# Binding a PepSY-like Target Around a Loop Tryptophan

A tryptophan sits at the centre of this site, in a loop between strands studded with charge. It offers a binder a broad aromatic face, while the acidic and basic residues around it make every nearby charge matter. The target is a putative PepSY-like beta-lactamase inhibitor from Leeuwenhoekiella, and the binder is an antibody Fv. All structures and binding outcomes described here are predicted by computation; none has been measured in a laboratory.

Target sequence: MKNVKLMLLGLTGITAVHAQDLTPDRVPQAIRASFQQNYAQATDVEWEQEYPGYSVAFEVDRMDHEIWYDKSGAILKSEQELTVDELPQGVHDALLKAHKDFTIEEVEKLDIKGKITYTVELEKGWFQEREVVVDATGKILSDLED

Starting binder, heavy-chain and light-chain: VH: EVQLQESGAELMKPGASVKISCKATGYSYISYVSEWIKQRPGHSLEWIGEIDPDDGETYYNEKVKGKVTFTADASSNTAYMQLSSLTSEDSAVYYCARLGYGKIYWGQGTTLTVSS VL: DIELTQSPATLSVTPGDSVSLSCRASQSVGSKLHWYQQKSHESPRLLIKYASTLLSGIPSRFSGSGSGTDFTLSINSVETEDFGVYFCQQVFSGNVTFGGGTKLDIK

In silico complex, binder last:
Amino acid sequence: MKNVKLMLLGLTGITAVHAQDLTPDRVPQAIRASFQQNYAQATDVEWEQEYPGYSVAFEVDRMDHEIWYDKSGAILKSEQELTVDELPQGVHDALLKAHKDFTIEEVEKLDIKGKITYTVELEKGWFQEREVVVDATGKILSDLED
Amino acid sequence: EVQLQESGAELMKPGASVKISCKATGYSYISYVSEWIKQRPGHSLEWIGEIDPDDGETYYNEKVKGKVTFTADASSNTAYMQLSSLTSEDSAVYYCARLGYGKIYWGQGTTLTVSS
Amino acid sequence: DIELTQSPATLSVTPGDSVSLSCRASQSVGSKLHWYQQKSHESPRLLIKYASTLLSGIPSRFSGSGSGTDFTLSINSVETEDFGVYFCQQVFSGNVTFGGGTKLDIK
Repeated sequence: MKNVKLMLLGLTGITAVHAQDLTPDRVPQAIRASFQQNYAQATDVEWEQEYPGYSVAFEVDRMDHEIWYDKSGAILKSEQELTVDELPQGVHDALLKAHKDFTIEEVEKLDIKGKITYTVELEKGWFQEREVVVDATGKILSDLED
Repeated sequence: EVQLQESGAELMKPGASVKISCKATGYSYISYVSEWIKQRPGHSLEWIGEIDPDDGETYYNEKVKGKVTFTADASSNTAYMQLSSLTSEDSAVYYCARLGYGKIYWGQGTTLTVSS
Repeated sequence: DIELTQSPATLSVTPGDSVSLSCRASQSVGSKLHWYQQKSHESPRLLIKYASTLLSGIPSRFSGSGSGTDFTLSINSVETEDFGVYFCQQVFSGNVTFGGGTKLDIK
């Protein structure tokens, strides 16, 4: 359940919407302008008011993204789905050292003002699943059976 | 590029045994767990089971217990499935597959025909 | 075993049509449902994992939705390369099982 809750919020890379979606005109122009400048290729864009500011969920090249802004437009945190190839080699190696027989199936990167962690879904066969949270140095912070 | 190569088509008589192989080549970081799937003509896919050659664990669909035996040779990255006491119900295409790195890699299929 | 029921069994369409294929499970499988395409004389091809995650390299006209017992594969503007059989697969518990398939035919 815990593992599913973490991955459900980011399972397809888009956090489930629990509140009303905002039309873009209800989002401050500075935030919308910054978003459009940096993510012009984004699709499936959904805005939400999320204290203390706003969040936006979207896709780039079918990879899910979410950004949380404060009211001034500063980024509080961001999440994005990565391909396995985008995982830093040291993190990849640490995961496989811990779980030799598993394969890496999903990768989500969380960036909180430069503090980076990865949530990684590992699988062995059809039924064995683990969710591992690991920092940028390869240190495992959480390792749970799904 | 990862490829799974299965052994060639087999024509067998009822009561015989057959061993189908599945050799993986390509990247060295593919999952070692080998999956086996049966598909009779005009039917859906049926999971047979899986083998992990590192610890020798096998899991069989209960419906095939006593019919199927998995083995593997880790040094050659090859998995094997043996079917015994063949009947016409065993006539099918048999696929091996390996899960890995956001993908599923399939063998080309081995056609088994059991005919008197 | 968890039974997967796919409907319709056959769907005849013209290229350009949009379609939805149904898969229903005999008990909840959460989101642990995958969709495959199989063309004649070929190995299955994974299209969608975990109900809604589209694999890299699969055209964006494919999408998946649902959770629990009811799942849908949608194809917007069917192309000639999409004709074939589509299977759902559950990996929630017990034996892995597949649906009976939906054949997508050219009208």

Numbering runs sequentially along each chain, not by an antibody scheme. Binder residues are labelled by chain.

## The starting surface

The tryptophan is the target's W126. In the starting model, heavy-chain W47, L99 and I104 pack against it, as do light-chain Q89, V91 and V96. Heavy-chain D52 and D55 form salt bridges with the target's K124 but sit near its D101, a like charge. Light-chain K32 pairs with the target's E129, and light-chain Y50 hydrogen-bonds to its E123 and E129. This binder is the first current lead.

## The loop tips and the light-chain edge

The first mutant carries heavy-chain S31L and G100H. S31 lightly touches the target's D101 and T103; G100 lightly touches its T103 and E105. S31L with G100H, applied to this binder, is predicted to yield a looser binder of the target. The model offers no trustworthy placement for the new side chains, so their contacts are unknown. One possible reason is that leucine puts a greasy side chain where serine was polar, near an acid. The lead is unchanged.

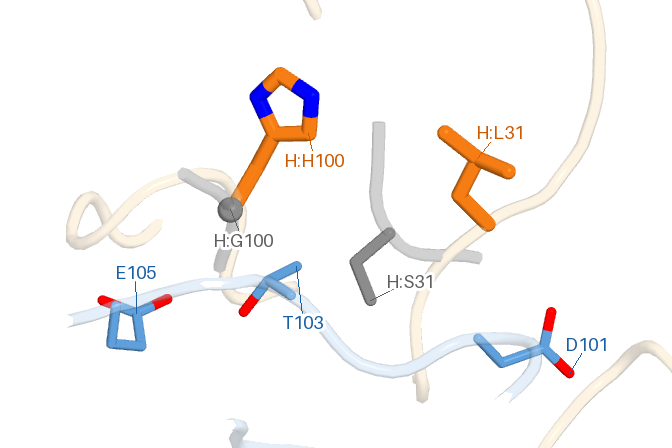
Heavy-chain S31L and G100H near the target's D101, T103 and E105, with the old side chains gray, the new ones orange and the target's residues blue. Here and below, any dashes link polar atoms that lie close in one sampled model; the text goes by what most predictions agree on, which may be fewer bonds.

The next mutant combines heavy-chain L99A with light-chain K32H, Y50W and S52T. L99 packs on the target's G125 and W126, K32 pairs with E129, and Y50 hydrogen-bonds to E123 and E129; S52 has no steady contact. Following these mutations, this binder is expected to bind the target less tightly. Again the new contacts can't be read reliably. Alanine is smaller than leucine, and histidine is a weaker positive charge than lysine, so both swaps plausibly cost something, but the mutant can't separate them. The lead stays.

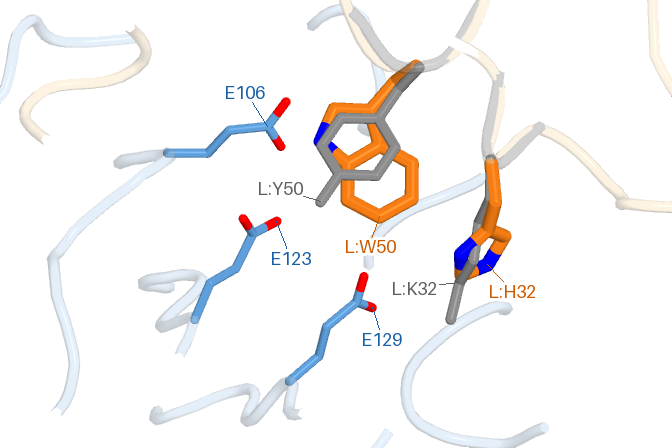
Light-chain Y50W and K32H, laid onto the earlier design's pose, near the target's E106, E123 and E129.

Another mutant brings heavy-chain Y32W, E50R and D55Y together with light-chain L54V. Heavy-chain Y32 has no steady contact, E50 brushes the target's G125 and W126, D55 holds the salt bridge to K124, and light-chain L54 brushes R62. For binding to the target, this combination is predicted to be harmful. No dependable pose shows what replaces the old contacts. The likeliest loss is at D55, since tyrosine has no negative charge to offer K124. The lead is kept as it was.

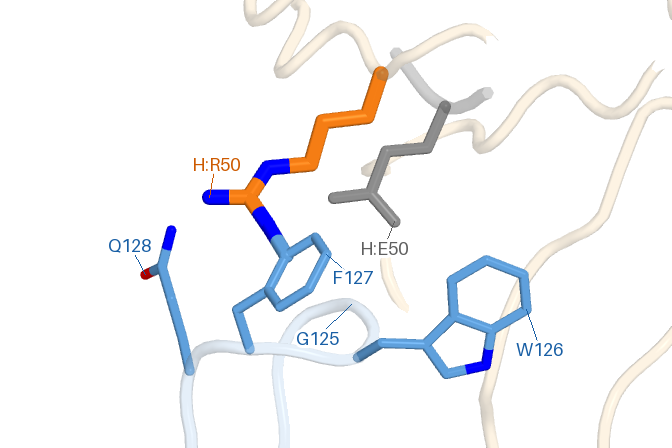
Heavy-chain E50R near the target's G125, W126, F127 and Q128.

## Facing W126 and E123

Heavy-chain D52G and L99R come next. D52 packs on the target's K124 and bridges to it, while lying close to the like-charged D101; L99 packs on G125 and W126. D52G with L99R, applied to this binder, is predicted to yield a far tighter binder of the target. R99 keeps its packing on W126, adds a salt bridge to E123 and hydrogen-bonds to the backbone of G125. G52 only grazes D101, and heavy-chain I104 loses its packing on W126. The likely reason is charge: a positive side chain now meets an acid, and one acid near D101 is gone. The two effects aren't isolated. Both mutations are carried forward in the new current lead.

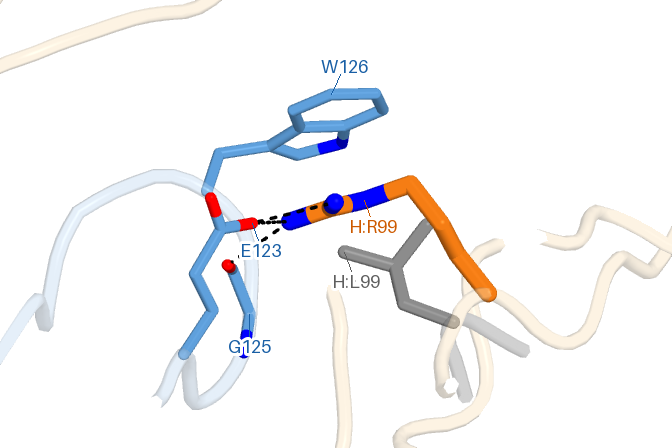
Heavy-chain L99R near the target's E123, G125 and W126.

On that lead, heavy-chain Y101M is paired with light-chain Y50K. Heavy-chain Y101 packs on the target's V84, T103 and I104, and its backbone hydrogen-bonds to E105; light-chain Y50 hydrogen-bonds to E123 and E129. Following both mutations, this binder is predicted to bind the target less tightly. K50 does form salt bridges with E123 and E129, but M101 makes only slight contact with V84, D85, I104 and E105. Losing the aromatic ring at 101 may outweigh the added charge pairs. The lead does not move.

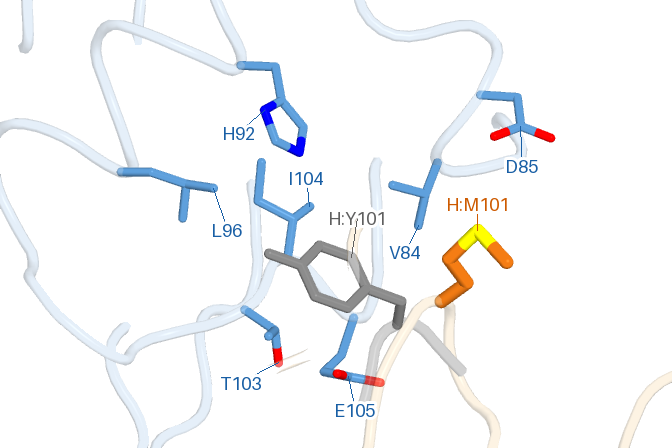
Heavy-chain Y101M near the target's V84, D85, H92, L96, T103, I104 and E105.

## Around the target's D101

This mutant carries heavy-chain P53T, D54G and G102Q with light-chain V91T. P53 grazes the target's D101. D54 packs on D101 and reaches it with a backbone hydrogen bond, despite the like charge. G102 makes a backbone hydrogen bond to E105, and light-chain V91 packs on W126. For binding to the target, the set is predicted to be beneficial. G54 keeps the backbone bond without the acid, and T91 still packs on W126, while Q102 only touches E105 lightly. Heavy-chain S31 and Y32 gain hydrogen bonds to D101, Y32 through its backbone. Relief of charge repulsion is a plausible reason, though no single mutation can claim the gain. All four are carried forward.

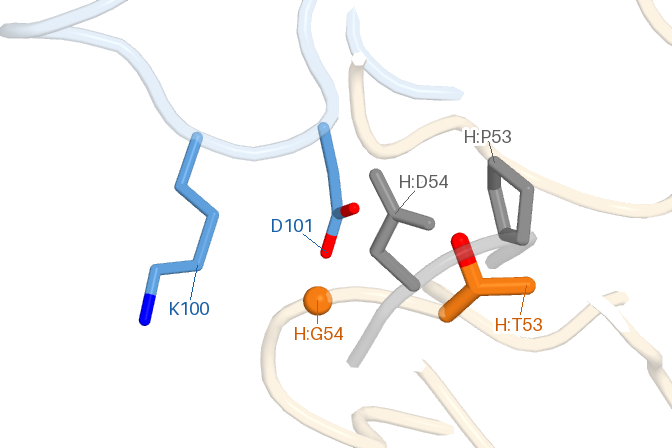
Heavy-chain D54G and P53T near the target's K100 and D101.

Heavy-chain Y32F and light-chain N95S follow. Y32 meets the target's D101 through its backbone, and N95 has no steady contact. Y32F with N95S, applied to this binder, is predicted to yield a binder about equivalent to the current lead. F32 keeps the same backbone bond, and S95 merely brushes F127. Tyrosine's hydroxyl makes no listed contact here, which probably explains why its loss matters little. The lead remains in place, without these mutations.

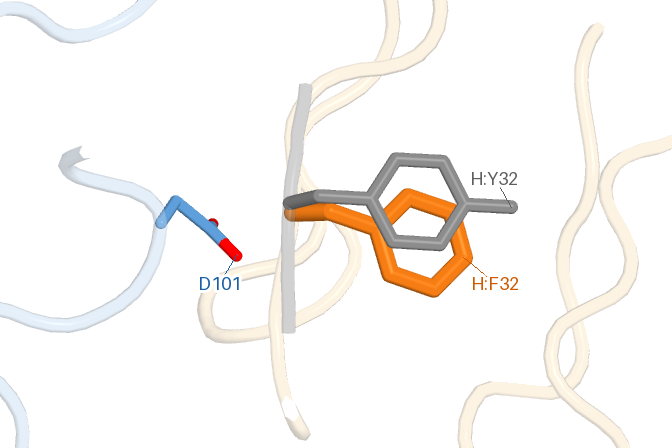
Heavy-chain Y32F near the target's D101.

Next, heavy-chain G54W is combined with light-chain T91V. G54 holds its backbone bond to the target's D101, and T91 packs on W126. Following the two mutations, this binder is expected to bind the target less tightly. W54 packs on K100 and D101, but the hydrogen bonds from heavy-chain S31's side chain and Y32's backbone to D101 disappear. V91 packs on W126 just as threonine does. The bulk of tryptophan probably disturbs the neighbouring contacts. The lead holds.

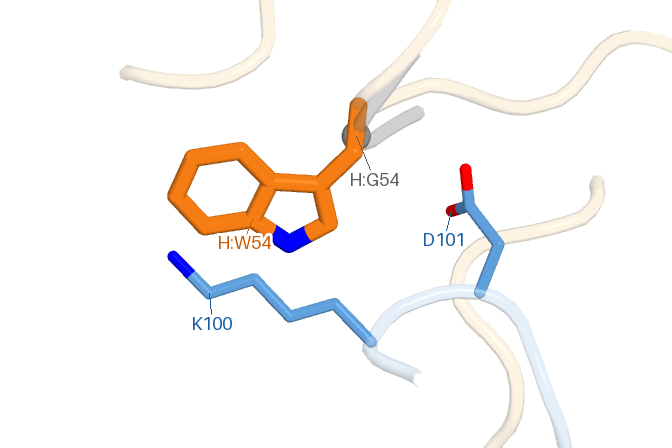
Heavy-chain G54W near the target's K100 and D101.

A further mutant has heavy-chain G54D and light-chain T91V, S93N and G94N. G54 and T91 have the contacts just described; S93 and G94 lightly touch the target's F127. For binding to the target, this combination is predicted to be harmful. D54 gains a salt bridge to K100 but sits close to D101, and the bonds to D101 from heavy-chain S31 and Y32 are lost. The light-chain contacts hardly change. Like charge against D101 is the likely cost, not fully repaid by K100. The lead is retained.

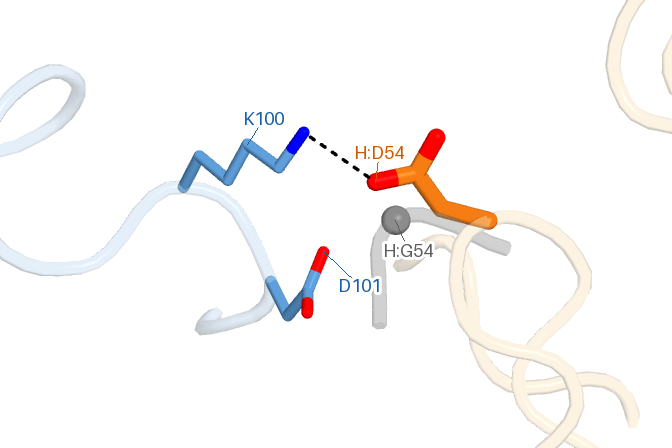
Heavy-chain G54D near the target's K100 and D101.

Heavy-chain V33P, G54I and Y59R are then tried with light-chain Y50K. V33 packs on the target's K124 and G125, G54 bonds to D101 through its backbone, and Y59 packs on F127 and hydrogen-bonds to Q128. Light-chain Y50 packs on and hydrogen-bonds to E123. Together, applied to this binder, they are predicted to yield a looser binder of the target. P33 packs on D101 instead, I54 packs on K100 and D101 while keeping the backbone bond, and R59 keeps only F127. K50 bridges to E121 and E123. Heavy-chain S31 and Y32 again lose hydrogen bonds to D101. Those losses may contribute, but the contacts don't single out a culprit. The lead stands.

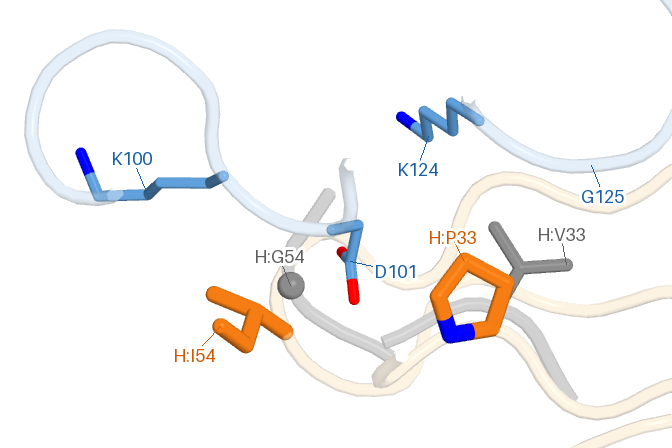
Heavy-chain V33P and G54I near the target's K100, D101, K124 and G125.

## The charged strands and the E105 pocket

Heavy-chain V33D is paired with R99V. V33 packs on the target's K124 and G125. R99 now bridges to both E105 and E123, packs on E123 and W126, and hydrogen-bonds to the backbone of G125. Following these mutations, this binder is predicted to bind the target far less tightly. The modelled pose shifts. D33 packs on G125 and hydrogen-bonds to its backbone, while V99 packs on G125, W126 and F127. Valine has no charge to answer the two acids, a likely major loss, though V33D may contribute. The lead is unchanged.

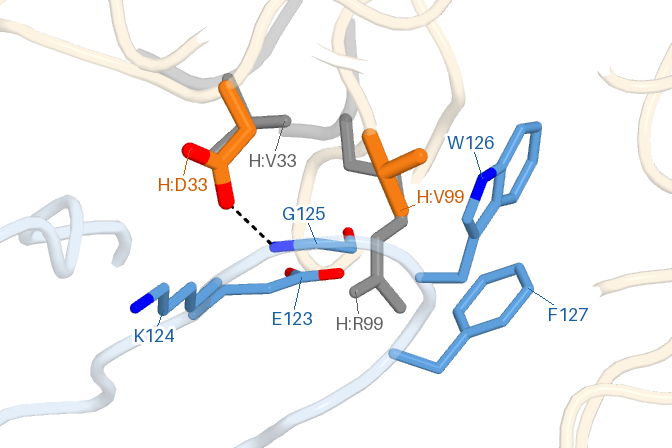
Heavy-chain R99V and V33D, with the old binder laid onto the new pose, near the target's E123, K124, G125, W126 and F127.

Heavy-chain Y32V comes with D55N. Y32 bonds to the target's D101 through its backbone; D55 does the same and also bridges to K124, despite the like charge at D101. For binding to the target, the pair is predicted to be severely harmful. V32 packs on D101 without the backbone bond, and N55 only grazes D101 and K124. Neutral asparagine can't form a salt bridge with K124, which probably accounts for part of the loss. The lead stays put.

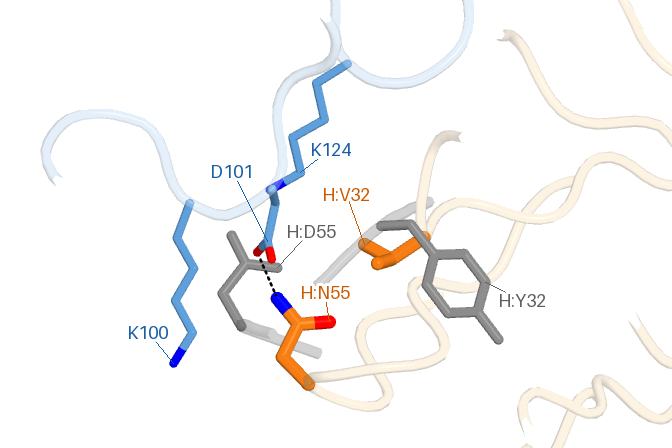
Heavy-chain D55N and Y32V near the target's K100, D101 and K124.

Heavy-chain E50P and G52P join light-chain Y50F and L54F. Heavy-chain E50 packs on the target's G125 and F127, and its side chain hydrogen-bonds to the backbone of W126; G52 grazes D101. Light-chain Y50 packs on and hydrogen-bonds to E123, and L54 brushes R62. This combination, applied to this binder, is predicted to yield a much looser binder of the target. No reliable pose shows the new contacts. Proline and phenylalanine both lack the polar side-chain groups they replace, a plausible part of the cost. The lead is kept.

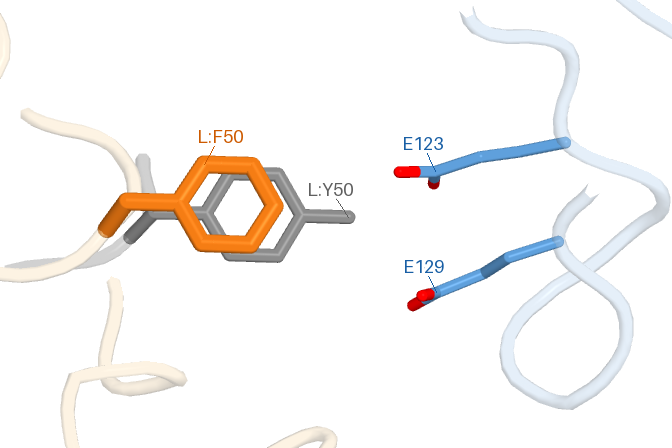
Light-chain Y50F, laid onto the earlier design's pose, near the target's E123 and E129.

Heavy-chain G54D is now joined by Y101D. G54 has its backbone bond to the target's D101; heavy-chain Y101 packs on T83, V84 and E105. Following both mutations, this binder is expected to bind the target far less tightly. Heavy-chain D101 packs on V84 and I104, and hydrogen-bonds to H92 and the backbone of I104. D54 sits near the target's D101, and several hydrogen bonds to that residue vanish. Added acids near the target's D101 and E105 are a likely problem. The lead persists.

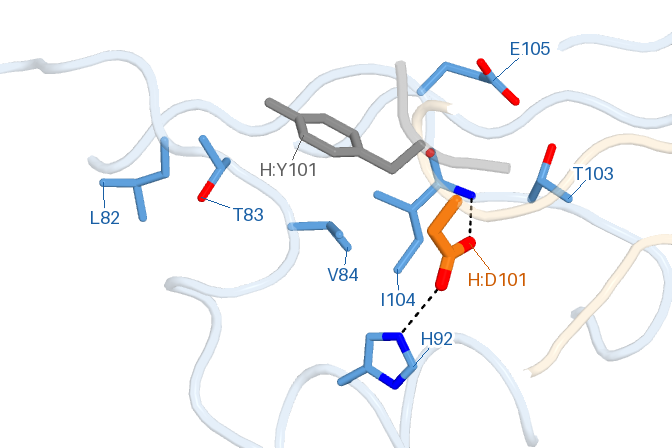
Heavy-chain Y101D near the target's L82, T83, V84, H92, T103, I104 and E105.

Heavy-chain G54W, R99P and Y101D are combined with light-chain F92Y. The heavy-chain residues have the contacts already described, and F92 has no steady contact. For binding to the target, the set is predicted to be harmful. W54 packs on K100 and keeps its backbone bond to the target's D101, P99 packs on T103, and heavy-chain D101 repeats its contacts with V84, H92 and I104. Y92 still has no steady contact. Uncharged proline can't replace arginine's salt bridges to E105 and E123, a likely cost among several. The lead is not replaced.

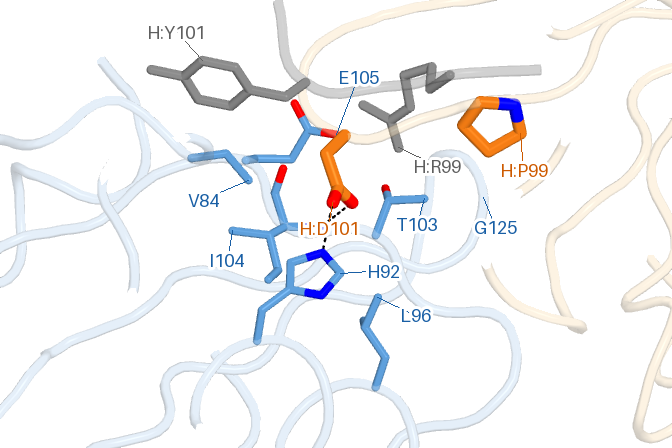
Heavy-chain Y101D and R99P near the target's V84, H92, L96, T103, I104, E105 and G125.

## The complete lead

The best design overall is the mutant that added heavy-chain P53T, D54G and G102Q and light-chain V91T to the earlier D52G and L99R. It is predicted to bind far more tightly than the starting binder, with moderate confidence in its modelled interface.

Final binder, heavy-chain and light-chain: VH: EVQLQESGAELMKPGASVKISCKATGYSYISYVSEWIKQRPGHSLEWIGEIGTGDGETYYNEKVKGKVTFTADASSNTAYMQLSSLTSEDSAVYYCARRGYQKIYWGQGTTLTVSS VL: DIELTQSPATLSVTPGDSVSLSCRASQSVGSKLHWYQQKSHESPRLLIKYASTLLSGIPSRFSGSGSGTDFTLSINSVETEDFGVYFCQQTFSGNVTFGGGTKLDIK

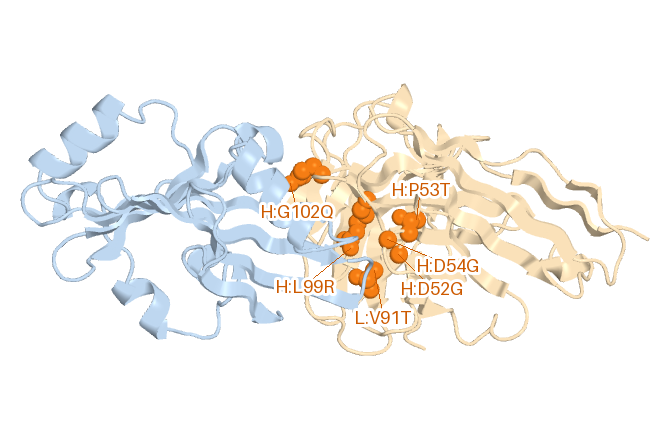
The whole final complex, with the target pale blue, the binder pale orange and the side chains that differ from the start shown as orange spheres.

## What this target wants from a binder

The predictions favor a long, positively charged side chain at heavy-chain 99, where arginine can meet the target's E105 and E123 while packing on W126. Alanine, valine and proline there all come in weaker mutants, though always with other mutations.

Near the target's D101, they favor little bulk and no extra acid. At heavy-chain 54, aspartate, tryptophan and isoleucine all appear in mutants that fall short of the glycine lead, even when they gain contacts with K100. Position 32 works largely through its backbone: phenylalanine is tolerated, while the tryptophan and valine mutants do worse in company.

An acid at heavy-chain 55 is worth keeping for K124, and glutamate at heavy-chain 50 for the backbone of W126. Heavy-chain 101 appears to want an aromatic ring: methionine and aspartate both accompany losses. On the light-chain, tyrosine at 50 is the safer choice, since even lysine's extra salt bridges come with weaker predicted binding, and K32 suits E129. Small or flat contacts on W126 from light-chain 89, 91 and 96 complete the surface, with threonine and valine at 91 packing alike.

Most of these mutations were tested in groups, so each lesson is a lean, not a proof. Above all, the predictions favor matching each charge to its opposite and avoiding new acids beside D101 and E105.